Ile45 of the bacterial peptide methionine sulfoxide reductase MsrA sits on a strand and offers a binder both a hydrophobic side chain and an accessible backbone. The site around it mixes nonpolar residues with charged ones.

Hmm-free sequences follow.

The target sequence is: MKKILFFFIFIFNTSIFAQDLEKAYFAGGCFWCMEESFEKFDGVIDVTSGYSGGSTANPTYEEVTYSDTGHFETIEVIYDKNLTNYNKLLDHFWKNIDPFDERGQFCDKGYSYRSVAFYKFKQEKKAIDKSIEQLEEKFNKKIVTYVRKFDKFYKAENYHQNYYKEKFLNYLRYKKACGREKVLNNIWKS

The starting nanobody is: QGQLVESGGGLVQPGGSLRLSCADAGDLFSLASVAWYRQAPGKERELVARIKRSGYINYADFVKGRFTISRDNAKSTLYLQMNSLKPEDTAMYYCARLDSSDGSERAYLYWGQGTRVTVSA

Structure prediction before any mutation:
């Protein structure tokens, strides 16, 4: 009887399989839009909207938007390394921003809306640097997206999470009025 | 914390149907990415279908409209309706939930014990 209990506990510990997951961080303006675009990307498991790149701890949306926190609207992307990789995520990032906008992204202007490619590892930085070189050659224009070492991510308020689905009509009105898709088509289709 | 418990597996003829269920005793499904994976003998495990935290759904290409993933948040239960089953669908089927705590550098999938599906030749 005592051996049956020991064996049951051992079975409990075998329920966790090794999984090759990793996190990546990008800022591309409005994190509602960035969340939608990355949520639909194959190999992405979860996307969280938040703040990164600044010094203020535990910032609010209001502080990030209207105060000098140094933070950007940022997404945390959890991905399966067996299904995708950082280079594919980075390519998707570029195709979903205006990399020439110094003042923000699309209709959203301000420091917190500027684009940033964050890196955690040397390999990620090399990928970013190489992609910038290739894009600058392709467009004959300087890429103004920041390249920053990742430090810390602060999750945004719950009502910002999954906004594109939970507040669909409001999101659709914002997105259409902002003109993000039209600008992206002009940049990347031409 | 809670265990993921799969049920509904069994032996079925080609062209038949099964409904898999996965109950989460920890009641964490409503705010998590949840998925079905499968592993056939001698093969690596593979994604079958996922419902992301947002409600966005992915299917593996081999599903081809035959399977439907759904979630009942009130019951903390994940389902996989499998129709038009083929011998190549024979595998152990696993429920998985994303576990990503704030302040952790790592994320991982938390797995159930699995339920066996056998489609007779």

Residues are numbered sequentially along each chain, without an antibody numbering scheme, and every mutation is in the binder. All structures and all shifts in binding described here come from computation, with no measurement to confirm them.

What happens with Lys52→Ala in CDR2 and Asp102→Pro in CDR3? Lys52 hydrogen-bonds to the backbone of the target's Glu39 and Val44 and rests against Glu39 and Ile45, while Asp102 has no lasting contact. The pair is predicted to improve binding greatly and becomes the working design. Ala52 still touches target Glu39, and the binder's Arg50 now bonds to the backbone of target Glu39, Val44 and Ile45. Pro102 settles against target Thr48, Phe153 and Lys155. Alanine probably makes room for the arginine, and proline may stiffen the loop while adding nonpolar contact, though their shares cannot be separated.

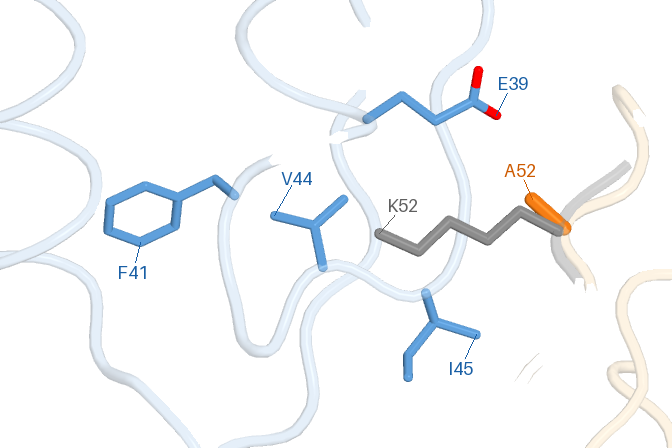
Lys52→Ala beside target Glu39, Val44 and Ile45, with the old side chain gray, the new one orange and target residues blue. Here and below, any dashes link polar atoms that lie close in one sampled model; the discussion ignores those that don't recur across predictions.

How does the design respond to Pro102→Asp with Glu105→Asp, both in CDR3? Pro102 lies on target Thr48, Phe153 and Lys155, and Glu105 only grazes target Lys23 and Lys120. Predicted affinity is much lower, so the pair is dropped. Asp102 finds no steady partner, and the loop loses hydrogen bonds to target Lys23 and Glu76, suggesting that proline also positions its neighbors.

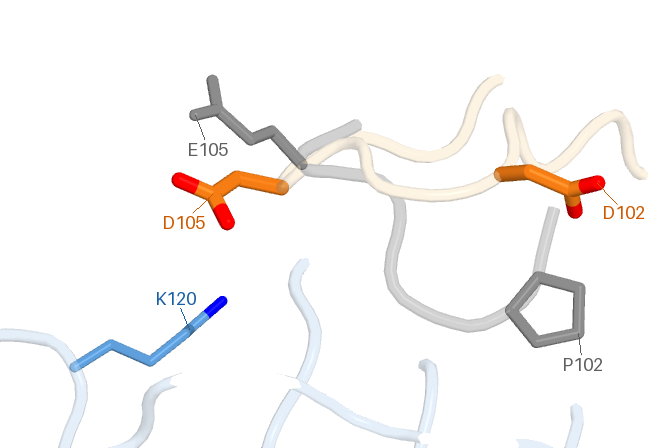
Pro102→Asp and Glu105→Asp with target Lys120, the earlier binder overlaid on the new pose.

What about Pro102→Ser together with Ala107→Asp? The proline covers the target's Phe153 patch, and Ala107, further along CDR3, touches target Leu21 and Ile78. The result is a large predicted loss, and the working design stands. No reliable pose emerges, so contacts cannot explain it, although a carboxylate would plausibly sit poorly against those hydrophobic side chains.

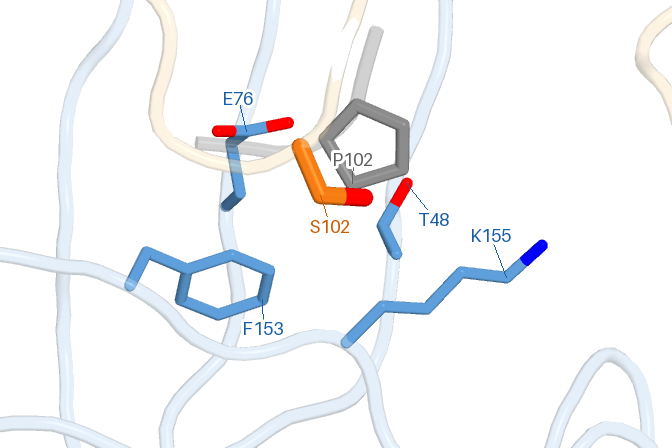
Pro102→Ser with target Thr48, Glu76, Phe153 and Lys155.

What follows from Ser33→Ala in CDR1 and Leu109→Tyr in CDR3? Ser33 hydrogen-bonds to the backbone of target Ile45, and Leu109 leans on target Leu21. This round is predicted to strengthen binding, and both mutations are kept. Ala33 rests against target Asp46, while Tyr109 spans target Leu21 and Ile45. The binder's Arg45 and Arg53 also gain packing against target Phe17 and Asp46, respectively. Broader packing seems to outweigh the missing hydrogen bond.

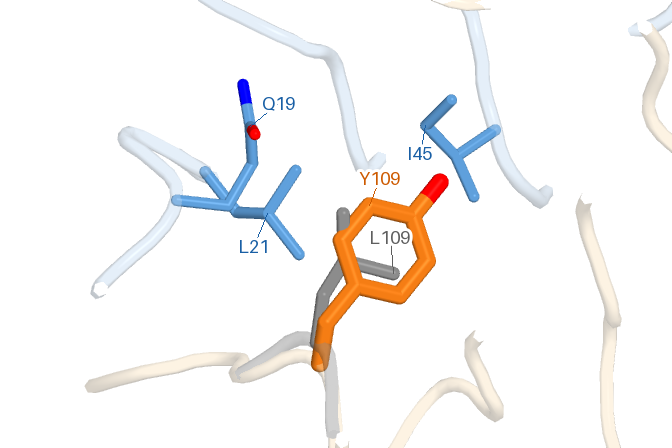
Leu109→Tyr with target Gln19, Leu21 and Ile45.

Where do Ser101→Tyr and Pro102→Ser lead? In CDR3, the backbone of Ser101 bonds to target Lys23, and Pro102 sits on target Thr48, Phe153 and Lys155. They are predicted to weaken binding sharply and are set aside. Tyr101 preserves the backbone bond, and Ser102 keeps the proline's partners except Thr48. So small a contact change hardly explains the drop, which may reflect a floppier loop or the added bulk.

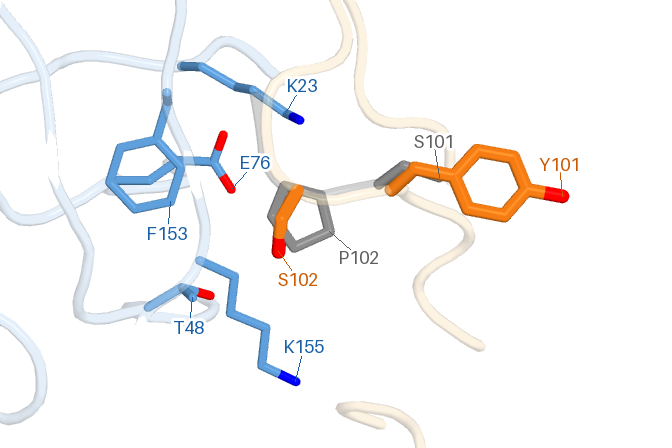
Ser101→Tyr and Pro102→Ser with target Lys23, Thr48, Phe153 and Lys155.

What if Ala107→Tyr and Tyr109→Leu move the aromatic ring along CDR3? Both old residues touch target Leu21, with Ala107 also reaching target Ile78 and Tyr109 reaching target Ile45. The swap is predicted to impair binding and is not kept. Tyr107 meets target Leu21, Glu22 and Lys23 and hydrogen-bonds to Glu22, but leaves Ile78. Leu109 falls short of target Ile45, and the binder's Ser104 loses a bond to target Lys23. The new contacts apparently do not repay those given up.

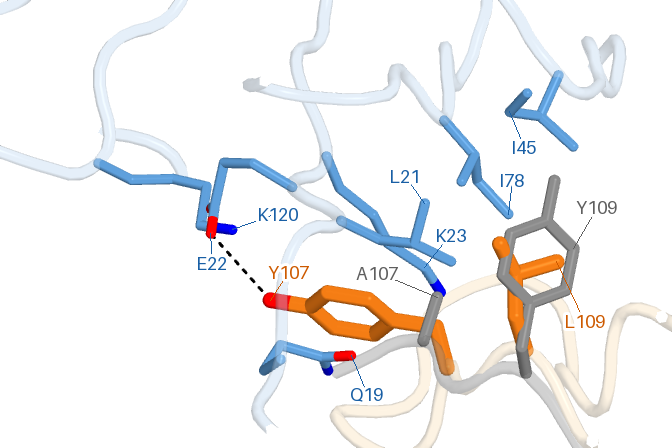
Ala107→Tyr and Tyr109→Leu with target Leu21, Glu22, Lys23, Ile45 and Ile78.

How do Tyr56→Leu in CDR2 and Arg106→His in CDR3 fare? Tyr56 lies along target Glu39 and Lys40, and Arg106 merely brushes target Lys23. Predicted affinity is about the same, and the working design stays as it is. Each replacement keeps its predecessor's contacts, which suggests that an aliphatic side chain can do the packing at position 56.

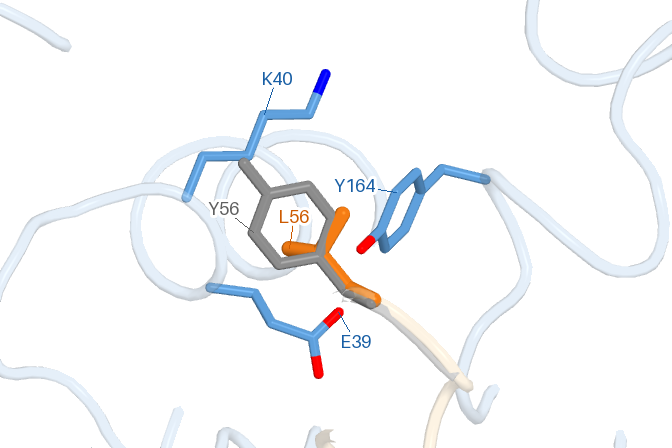
Tyr56→Leu with target Glu39, Lys40 and Tyr164.

And what of Ser54→Glu with Tyr56→Asp in CDR2? Ser54 hydrogen-bonds to target Glu39 and touches target Asn162, while Tyr56 covers target Glu39 and Lys40. A large predicted loss rules the pair out. The variant cannot be placed on the target with confidence, but repulsion between the new carboxylates and target Glu39 is a reasonable guess.

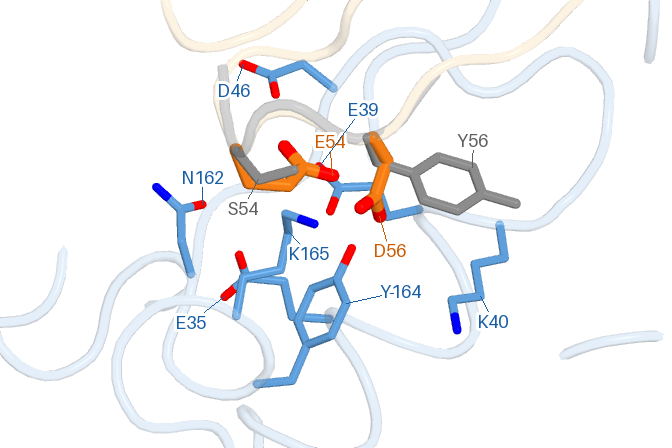
Ser54→Glu and Tyr56→Asp overlaid on the earlier pose, with target Glu39, Lys40, Asn162 and Lys165.

What comes of Pro102→Leu and Gly103→Arg in CDR3? Pro102 occupies the patch around target Phe153, and the backbone of Gly103 bonds to target Glu76. Predicted affinity falls steeply, and neither mutation is retained. Leu102 only skims target Phe153 and Lys155, Arg103 holds no steady contact, and the binder's Ser100 and Ser104 lose bonds to target Lys23. Proline and glycine have unusual backbone preferences and probably shape a turn that the replacements cannot reproduce.

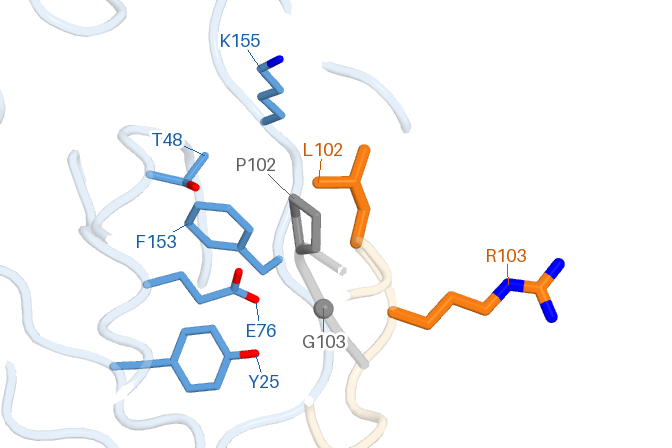
Pro102→Leu and Gly103→Arg with target Thr48, Glu76, Phe153 and Lys155.

Which way does a round of Arg50→Glu, Asn58→His and Ala107→Phe go? In CDR2, Arg50 bonds to the backbone of target Glu39, Val44 and Ile45, and Asn58 hardly reaches target Asp42. In CDR3, Ala107 touches target Leu21 and Ile78. The trio is predicted to impair binding severely and is discarded. Without a dependable pose the cause is uncertain, but a glutamate side chain cannot donate hydrogen bonds to backbone carbonyls as arginine does.

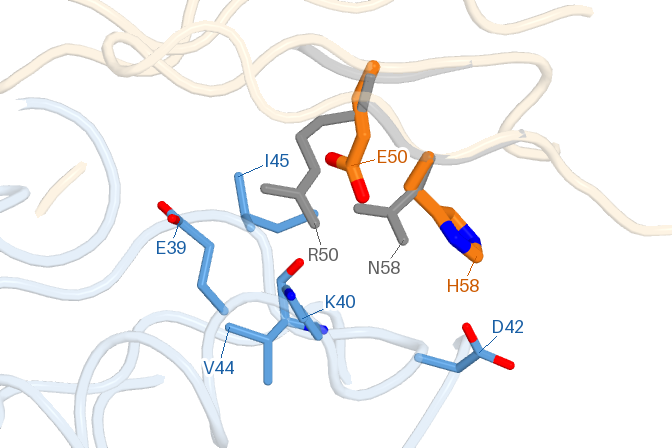
Arg50→Glu and Asn58→His overlaid on the earlier pose, with target Glu39, Asp42, Val44 and Ile45.

What is the effect of Ala33→Ser in CDR1 with Arg106→Pro in CDR3? Ala33 rests on target Asp46, and Arg106 lightly touches target Lys23. Predicted affinity is lower, so the working design is unchanged. Ser33 regains its bond to the backbone of target Ile45, and the binder's Glu105 forms a salt bridge with target Lys120 but nears the like-charged target Glu22. Pro106 has no steady contact, and the binder's Arg53 and Ser104 lose bonds to target Thr48 and Lys23, respectively. Either mutation could be unsettling its neighbors.

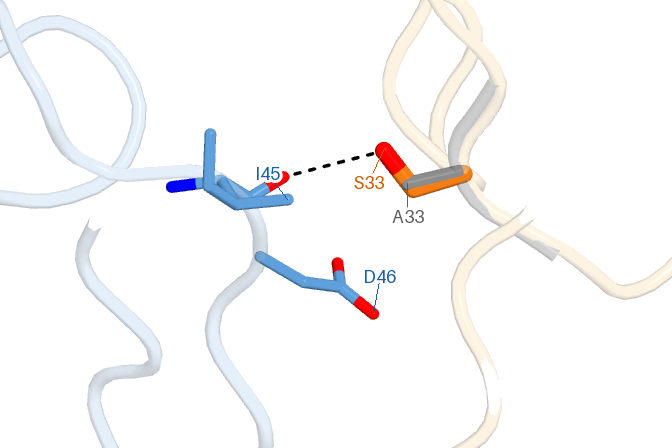
Ala33→Ser with target Ile45 and Asp46.

How about Ala52→Leu in CDR2 with Arg106→Glu and Tyr109→Leu in CDR3? On the target, Ala52 touches Glu39, Arg106 grazes Lys23, and Tyr109 bridges Leu21 and Ile45. Together the mutations are predicted to weaken binding greatly, and none is carried forward. Leu52 reaches target Glu39, Ile45 and Asp46, but the binder's Arg50 loses its bonds to the first two, and Ala33 loses the third. Leu109 trades target Ile45 for Gln19. Like the original lysine, leucine at 52 may crowd Arg50 away from the target backbone.

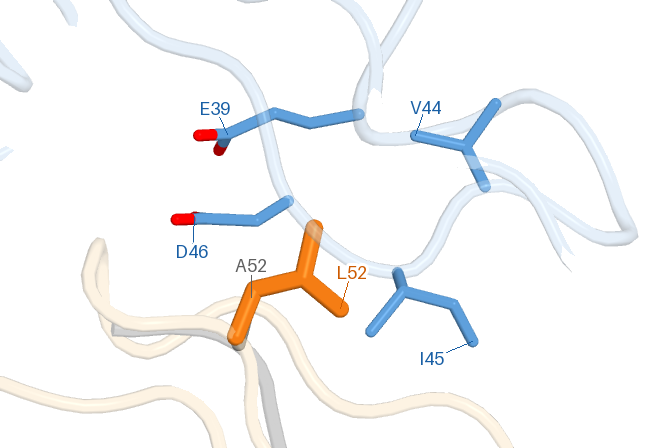
Ala52→Leu with target Glu39, Val44, Ile45 and Asp46.

What happens when Tyr109→Leu is paired instead with Tyr108→Arg in CDR3? Tyr108 scarcely meets target Leu21, while Tyr109 lies across target Leu21 and Ile45. Predicted binding is essentially unchanged, and the working design keeps both tyrosines. Arg108 stays peripheral, and Leu109 touches target Gln19 and Leu21. A ring at 109 thus appears dispensable here, unless the arginine offsets its absence.

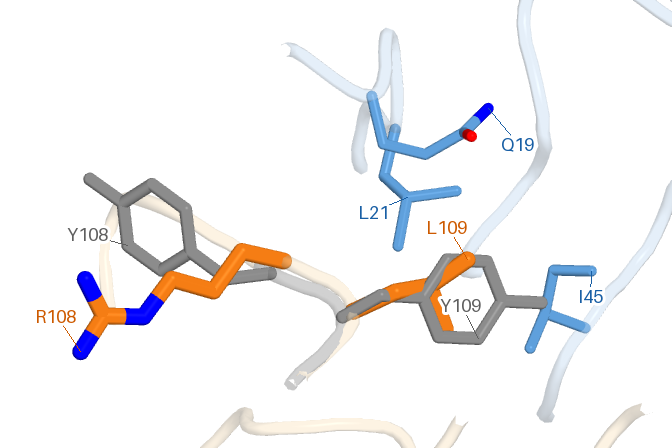
Tyr108→Arg and Tyr109→Leu with target Gln19, Leu21 and Ile45.

What do Leu28→Thr, Val34→Ala and Tyr109→Phe do together? The first two positions, in CDR1, have no regular contact with the target, and Tyr109 covers target Leu21 and Ile45. The round brings a predicted gain and becomes the working design. Phe109 keeps that packing and adds a hydrogen bond from its backbone to target Gln19, while the binder's Ala33 now touches target Ile45 too. A plain ring may suit this nonpolar patch, or the CDR1 mutations may help indirectly by reseating their loop.

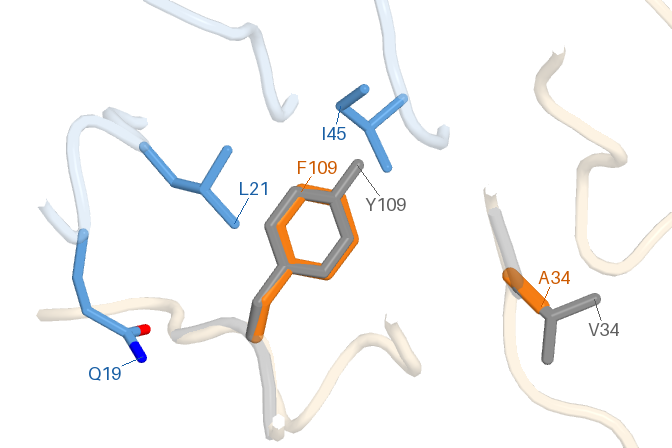
Tyr109→Phe and Val34→Ala with target Gln19, Leu21 and Ile45.

How does this design take Ala33→Ser and Phe109→Leu? Ala33 touches target Ile45 and Asp46, and Phe109 lies on target Leu21 and Ile45 while bonding to Gln19. The pair is predicted to weaken binding and is left behind. Ser33 bonds to the backbone of target Ile45, and Leu109 retains target Gln19 and Leu21, but neither packs against Ile45. The binder's Arg53 also loses its backbone bond to target Asp46. Thinner nonpolar cover over Ile45 is a likely contributor.

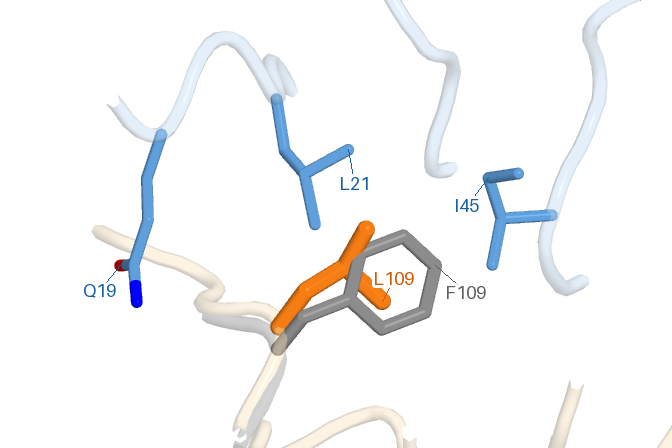
Phe109→Leu with target Gln19, Leu21 and Ile45.

The best design overall carries Leu28→Thr, Ser33→Ala, Val34→Ala, Lys52→Ala, Asp102→Pro and Leu109→Phe. Its interface is modelled with confidence, and its predicted affinity is much higher than that of the start.

Its sequence is: QGQLVESGGGLVQPGGSLRLSCADAGDTFSLAAAAWYRQAPGKERELVARIARSGYINYADFVKGRFTISRDNAKSTLYLQMNSLKPEDTAMYYCARLDSSPGSERAYFYWGQGTRVTVSA

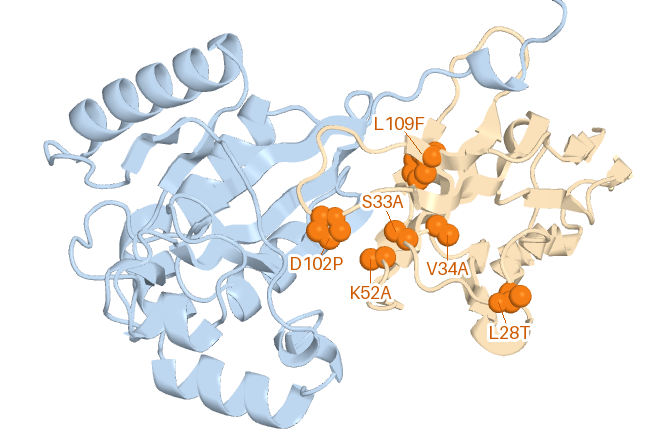
The final complex, with the target pale blue, the binder pale orange and the side chains that differ from the start as orange spheres.

The predictions favor a binder that surrounds target Ile45 with nonpolar side chains and bonds to the backbone beside it. In CDR2, that means Arg50 reaching the backbone of target Glu39 and Val44, a small Ala52 leaving it room, and Arg53 pairing with target Asp46. Ser54 bonds to target Glu39, and tyrosine or leucine at 56 packs alongside. In CDR1, alanine at 33 is favored over serine, though it never changes alone.

In CDR3, the predictions favor Pro102 against target Thr48, Phe153 and Lys155, with Gly103 bonding to target Glu76 and the nearby serines holding target Lys23. Leu98, Ala107 and Phe109 cover the hydrophobic surface of target Leu21, Ile45 and Ile78, although the case for a ring at 109 is mixed. Judging from mutations made in combination, the changes to avoid are acidic residues at binder positions 50, 54, 56 and 107, bulk at 52 or 107, and replacement of Pro102 or Gly103.